# Nanobody mutations against ribosomal protein uL29

The target is large ribosomal subunit protein uL29 from Lactococcus lactis subsp. cremoris.

Target sequence: MKLSETKSLLKDLRALSVEELTTREAELKKELFDLRFQAAAGRLENTAKLDEVKKTIARVKTVQAELNK

Starting nanobody, numbered sequentially along the chain: QVQLQESGGGLVQAGGSLRLSCAASGRTFILTPMGWYRQAPGKEREFVATITYFGTTDYADSVKGRFTISRDNAKNTVYLQMNSLKPEDTAVYYCAAIRTAVTDIRGLRDSPAYWGQGTQVTVSS

Folding the sequences together gives this model.
């Protein structure tokens, strides 16, 4: 993910409520599970997606922590 | 509040190409799977394609190899590139935002939560 895209994503995440962030985290975890399954089966075409999903989950959790102070 | 606005429909000759766009209001687009569906006269609305936020795609067998779904997350926009169009592709095409509830175990193609107004695509022979 480009730096400009990462900055835009963080700005957008900070505009979401804690409840909305929790929903997005759950959806990302489902996608991560699917990508891990595809990778284990040798069917994953683009392994960079796996890393980007992991990084995005971390970004969501960081913003959640900021909002829960 | 979610607003989805399709554009790019029209009349095209068989064998031709068309590119549909769907502009989404930003809040619901964030990390959200998106899809394209279509409805021909007298038929039920059918799945065409889905794309996750990170670009994992799924296609109906009838369009595989001819249609390409893509997205530009910075512009909150989803696209459908339709090549090698056939008269059978004639339909109203709808953009959809997909919201899978935490407890929903269905696939993305069965879970649209929000719909656009639709754009007419007509393929003449």
């Amino acid at each position: 993910m480009k730096l400009s895209e990462t900055k835009s994503l963080l700005k957008d995440l900070r505009a979401l409520s804690v409840e909305e962030l929790t929903t997005r985290e759950a959806e990302l975890k489902k996608e991560l599970f699917d990508l891990r399954f595809q990778a284990a089966a040798g069917r994953l075409e683009n392994t960079a997606k796996l890393d980007e999903v992991k990084k995005t989950i971390a970004r969501v959790k960081t913003v959640q922590a900021e909002l829960n102070k | 509040q979610v607003q989805l606005q399709e554009s790019g429909g029209g009349l095209v000759q068989a064998g031709g190409s068309l590119r549909l766009s769907c502009a989404a209001s930003g809040r619901t687009f964030i990390l959200t799977p998106m899809g394209w569906y279509r409805q021909a006269p007298g038929k039920e609305r059918e799945f065409v394609a889905t794309i996750t936020y990170f670009g994992t795609t799924d296609y109906a067998d009838s369009v595989k190899g001819r249609f390409t779904i893509s997205r530009d997350n910075a512009k909150n926009t989803v696209y459908l590139q339709m090549n090698s169009l056939k008269p059978e592709d004639t339909a109203v095409y709808y953009c959809a935002a997909i919201r899978t509830a935490v407890t929903d175990i269905r696939g993305l193609r069965d879970s649209p939560a929000y719909w656009g107004q639709g754009t007419q695509v007509t393929v003449s022979s």

All structures here, and all effects of mutations on binding, are computed rather than measured.

## R99→E

Scoring R99→E suggests unchanged binding to the target. In the parent, R99 of CDR3 forms a salt bridge with target E27 but also lies against the like-charged target R24. Glutamate keeps no steady contact, while binder T32, P33 and F54 pick up new ones. Losing an attraction and a repulsion together may roughly cancel out. The starting design remains the parent.

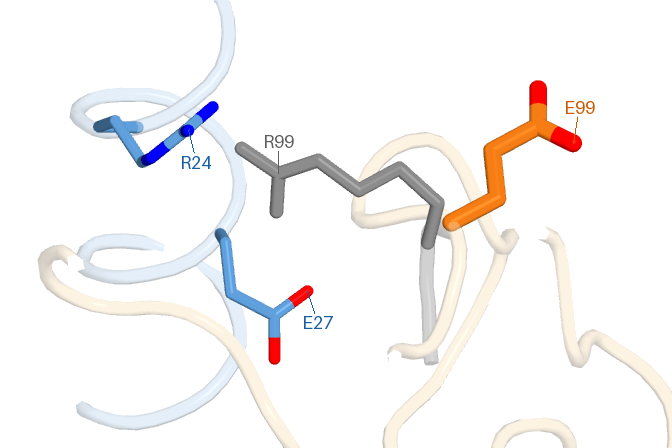
R99→E beside target R24 and E27, with the old side chain in gray, the new one in orange and target residues in blue. Dashes in these pictures mark polar contacts in a single prediction; the text goes by what most predictions agree on, which may be fewer bonds.

## L31→I and T52→G

In silico, the variant with L31→I and T52→G improves on the parent's affinity. In CDR1, L31 rests on target L9, R24 and T56; isoleucine keeps the first two and trades the threonine for target L28. In CDR2, T52 hydrogen-bonds to and packs against target E31, which glycine only grazes.

Nearby, binder T28 and T32 gain hydrogen bonds to target R24, while binder R27 and A101 lose some contacts. The branched isoleucine may suit this hydrophobic patch, or glycine may let the loops settle, but neither mutation is tested alone. Both are carried forward in the new parent.

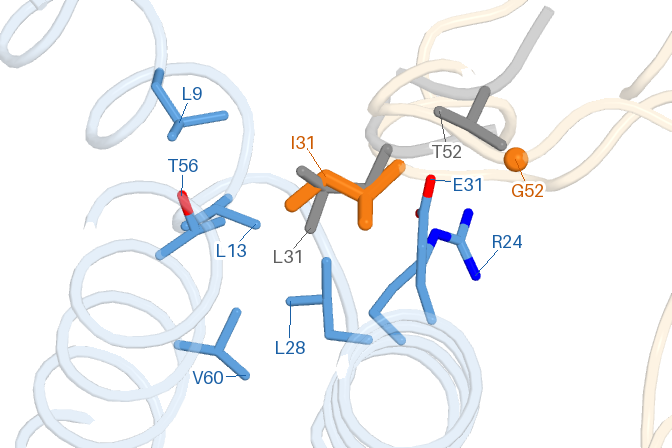
L31→I and T52→G, with target residues including L9, R24, L28, E31 and T56.

## T56→V

Predicted binding is preserved under T56→V. Binder T56, in CDR2, hydrogen-bonds to target E31 through both backbone and side chain and lies against target E31 and L35. Valine lacks the hydroxyl, but it keeps the backbone bond and extends the packing to target D34, which may compensate. The parent keeps threonine.

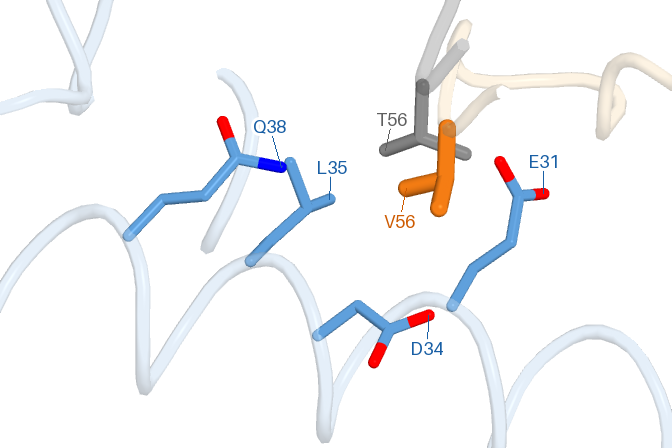
Binder T56→V next to target E31, D34, L35 and Q38.

## T32→S

Of the parent and the T32→S variant, neither is predicted to bind better. T32 in CDR1 hydrogen-bonds to target R24, which serine hardly reaches. Meanwhile, binder V102 gains backbone hydrogen bonds to target E27 and K30, possibly offsetting the loss. The mutation is not kept.

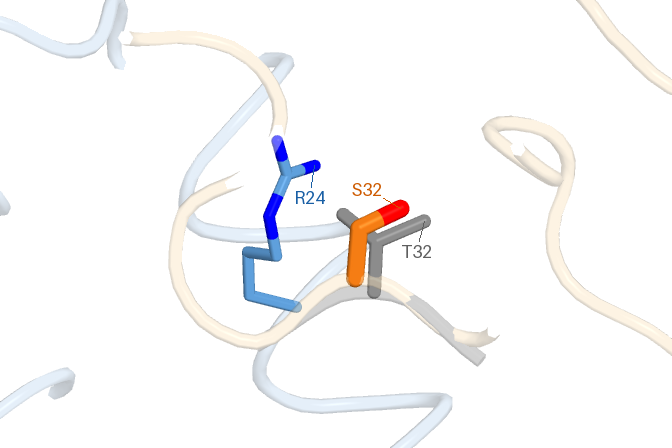
T32→S beside target R24.

## R99→E with I31 and G52

Computed binding is unaltered for R99→E on the current parent. Here R99 simply rests against target T23, and glutamate does the same, while binder R27 adds contacts with target L16, E20 and R24. Charge at this CDR3 position seems to matter little, since reversing it is tolerated in both backgrounds. The parent keeps R99.

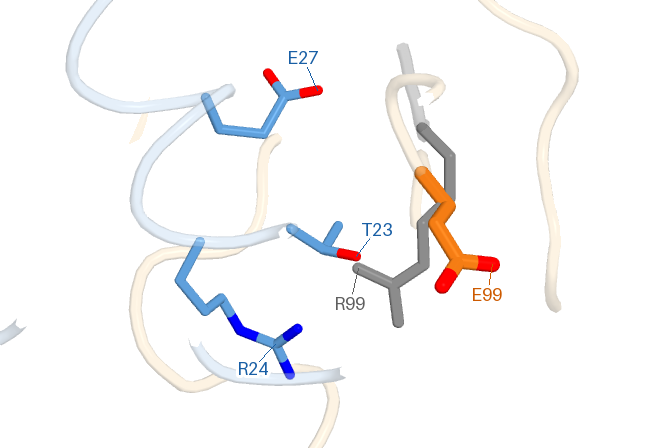
R99→E with target T23, R24 and E27.

## I98→K

The modelled interface after I98→K is plausibly as stable as before. I98 in CDR3 only brushes target E27. Lysine makes a salt bridge with it, but also comes close to the positive target K30. In addition, binder G55 and T56 lose their backbone hydrogen bonds to target E31, while binder I30 and A101 gain contacts. The gains and costs appear to balance, and the parent is unchanged.

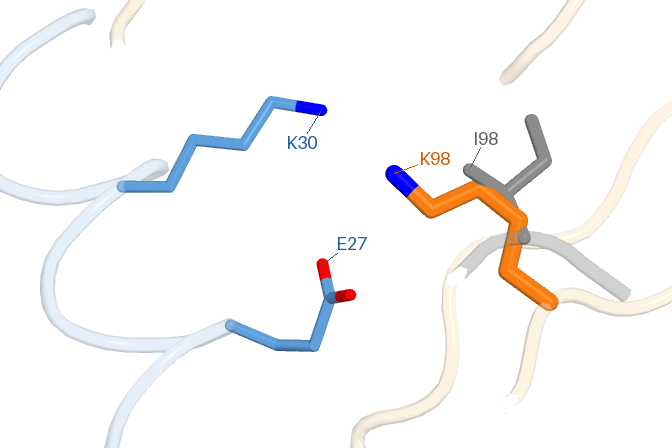
I98→K near target E27 and K30.

## I30→S and I31→V

Scoring I30→S with I31→V suggests that binding is probably poorer. Serine keeps I30's packing against target D12 and its backbone bond to target R24, and adds a hydrogen bond to that aspartate. Valine retains I31's contact with target R24 but loses target L9 and L28, and the binder shifts position. Trimming both CDR1 side chains may remove more hydrophobic packing than a hydrogen bond can replace. Neither mutation is kept.

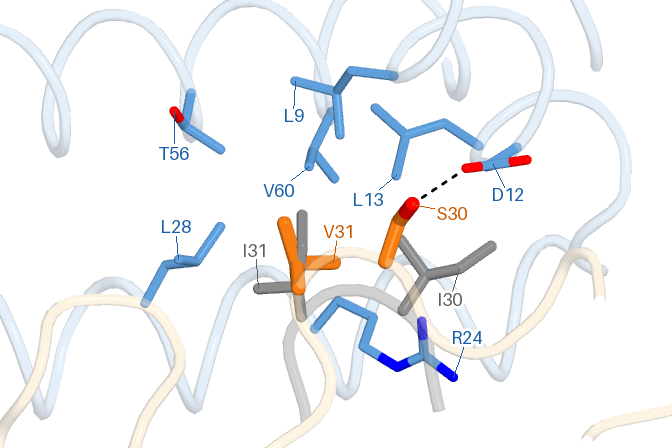
I30→S and I31→V, with target residues including L9, D12, R24 and L28.

## I31→V

In silico, the affinity of the I31→V variant is on par with the parent's. The shorter side chain holds on to target L28 but loses target L9 and R24. The binder shifts, and its R27 settles against target L16 and E20. Since valine alone is tolerated, the previous variant's likely decline points to I30→S or to the combination. The parent keeps I31.

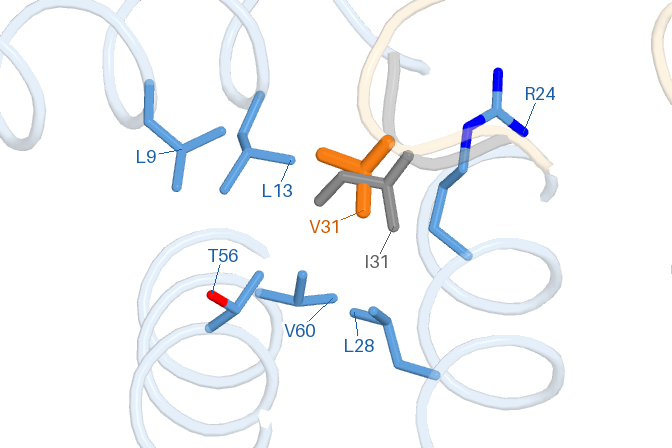
I31→V among target L9, L13, R24, L28, T56 and V60.

## Y53→K

Predicted binding is severely impaired under Y53→K. In the parent, Y53 of CDR2 makes a backbone hydrogen bond to target E31; the variant cannot be placed on the target with any confidence. Lysine could make the same backbone bond, so that contact does not explain the loss. The aromatic ring may help shape the loop, and Y53 stays.

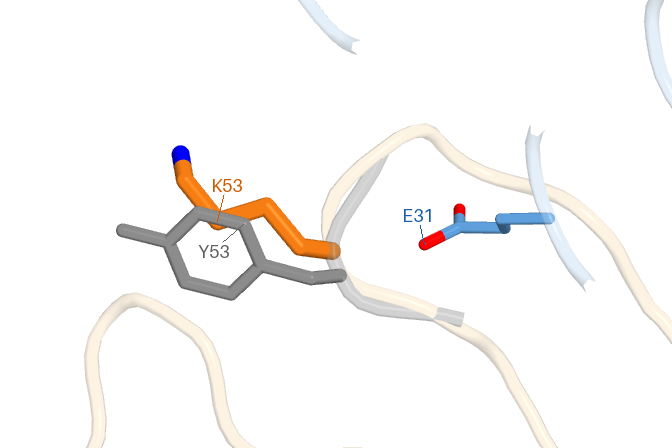
Y53→K with target E31.

## F54→Y

Of the parent and the F54→Y variant, the better predicted binder is probably the parent. F54 in CDR2 nestles among target L28, E31, E52, V53 and T56, with backbone bonds to target E31 and K49. Tyrosine keeps all of these and adds hydrogen bonds to target T56 and the backbone of target E52.

However, the binder shifts, and its I31 loses target L9 and L28 while gaining target L13. Accommodating the hydroxyl may cost more than its hydrogen bonds return. The parent keeps F54.

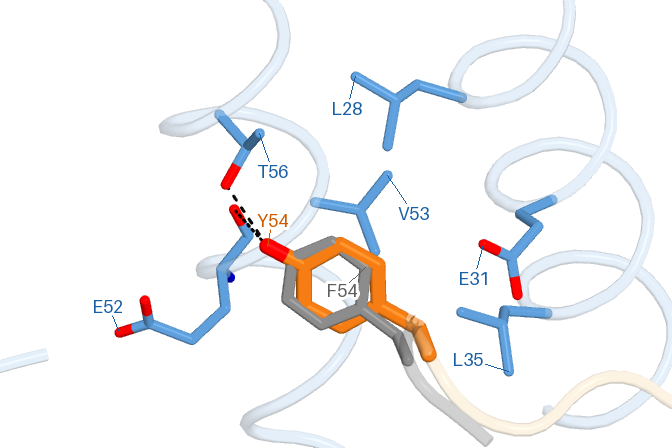
F54→Y among target L28, E31, L35, E52, V53 and T56.

## V102→I

Computed binding is probably weaker for V102→I. V102 in CDR3 skims target T22, T23 and A26, whereas isoleucine finds no lasting contact. Binder T32 loses its hydrogen bond to target R24, and binder D110 approaches the like-charged target E27. The larger side chain may reposition the loop unfavorably, though the original contacts are too slight to explain much. The mutation is dropped.

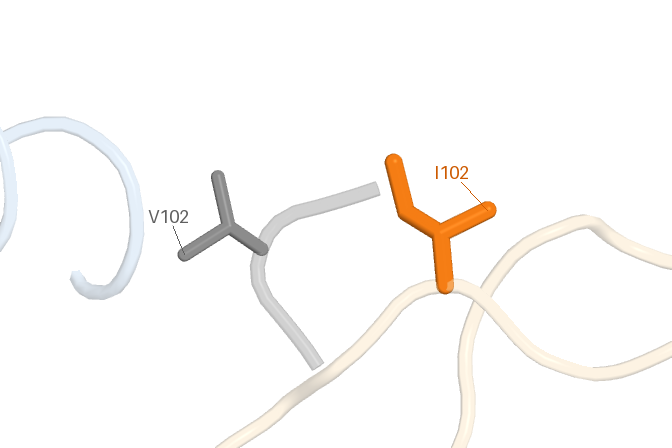
V102→I with the parent laid onto the variant's pose and no target residue close enough to be drawn.

## V102→P

After V102→P, the modelled interface is plausibly as stable as the parent's. Proline turns valine's glancing contact with target T22 and T23 into packing, and binder I105 and R106 also reach target T22. In exchange, binder I31, T32 and T56 lose contacts with target L9, R24 and L35, respectively. CDR3 seems to gain what the other loops give up, and the parent keeps V102.

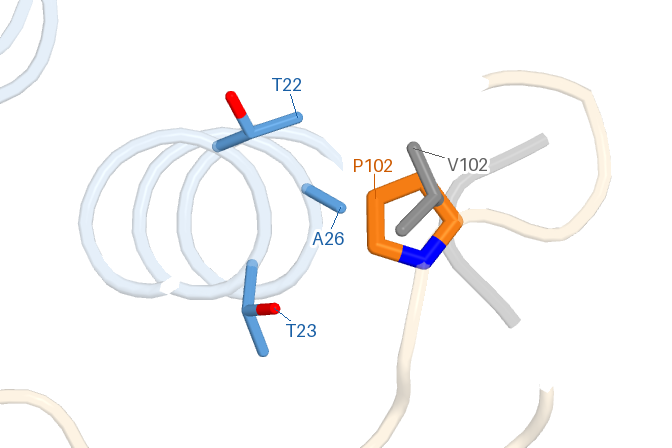
V102→P next to target T22, T23 and A26.

## P33→R

Scoring P33→R suggests better binding to the target. P33 in CDR1 lies against target E27. Arginine preserves that packing and adds a salt bridge to the same glutamate, with no contacts lost elsewhere. The gain plausibly comes from matching an acidic side chain without disturbing the rest of the interface. This variant becomes the parent.

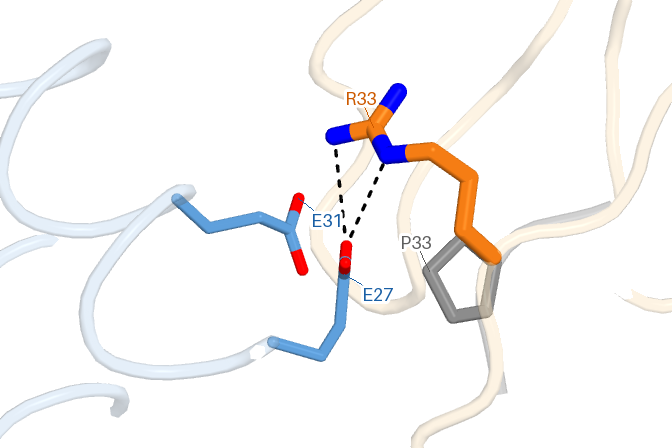
P33→R near target E27 and E31.

## F54→E

In silico, the affinity of the F54→E variant falls far below the parent's. F54 packs against target L28, E31, K49, E52, V53 and T56, and with glutamate no reliable binding pose emerges. The likely reason is that a hydrophobic ring gives way to a negative charge in a site flanked by target E31 and E52. F54 is retained.

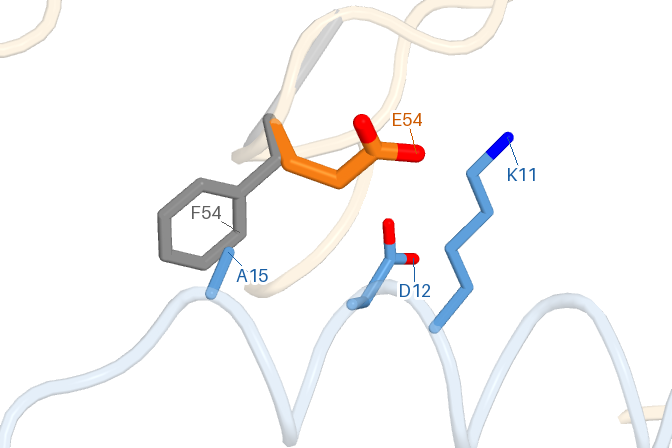
F54→E with the parent laid onto the variant's pose, showing target K11, D12 and A15.

## G52→R

Predicted binding is improved under G52→R. Glycine at this CDR2 position scarcely meets target E27 and E31. Arginine lies along target E31 and forms salt bridges with target E27 and D34, so its length and charge appear to suit this acidic helix face.

There are trade-offs: binder R33 loses its salt bridge to target E27, binder D110 moves near that glutamate, and binder T56 loses packing against target D34 and L35. The new contacts seem to outweigh these, and the mutation is carried forward.

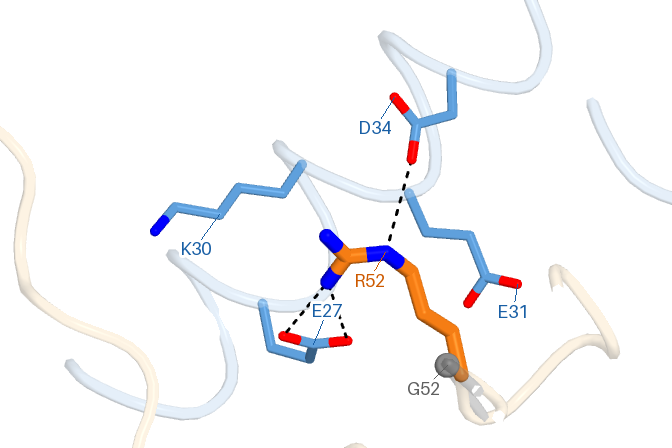
G52→R alongside target E27, K30, E31 and D34.

## L31→I, P33→R and T52→R together

The best design overall carries L31→I, P33→R and T52→R, the last reached by way of glycine. It is predicted to bind far better than the starting nanobody, and its interface is modelled with confidence.

Final sequence: QVQLQESGGGLVQAGGSLRLSCAASGRTFIITRMGWYRQAPGKEREFVATIRYFGTTDYADSVKGRFTISRDNAKNTVYLQMNSLKPEDTAVYYCAAIRTAVTDIRGLRDSPAYWGQGTQVTVSS

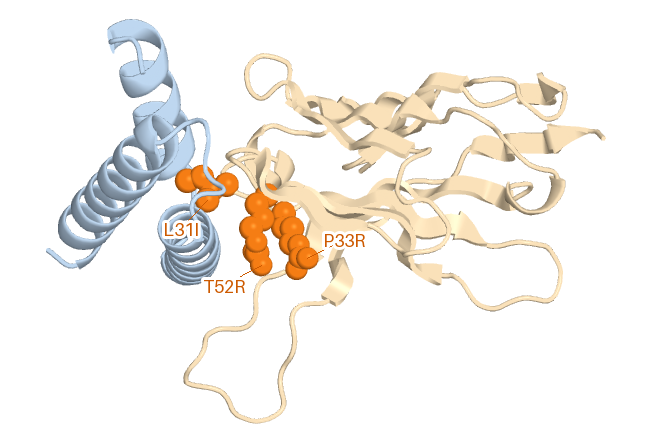
The final complex, with the target in pale blue, the binder in pale orange and side chains that differ from the start as orange spheres.

## What uL29 wants from a binder

The predictions favor positive charge facing the acidic stripe of target E27, E31 and D34. Arginine helps when introduced at binder positions 33 and 52, although only R52 holds salt bridges in the final model. Lysine at binder position 98, close to target K30, brings no net gain.

They also favor an aromatic CDR2, with F54 against target L28, V53 and T56, Y53 beside it, and the backbone of binder residues 53 to 56 hydrogen-bonded to target E31. In CDR1, hydrophobic I30 and I31 cover target L9, L16 and L28, while binder R27 pairs with target E20 and the loop hydrogen-bonds to target R24. CDR3 contacts the helix from target T22 to K30 and tolerates several mutations, though none tried improves predicted binding.

The changes to avoid most are Y53→K and F54→E, which replace CDR2 rings with charges. With less certainty, the predictions also disfavor tyrosine at binder position 54, isoleucine at 102, and shrinking positions 30 and 31 together.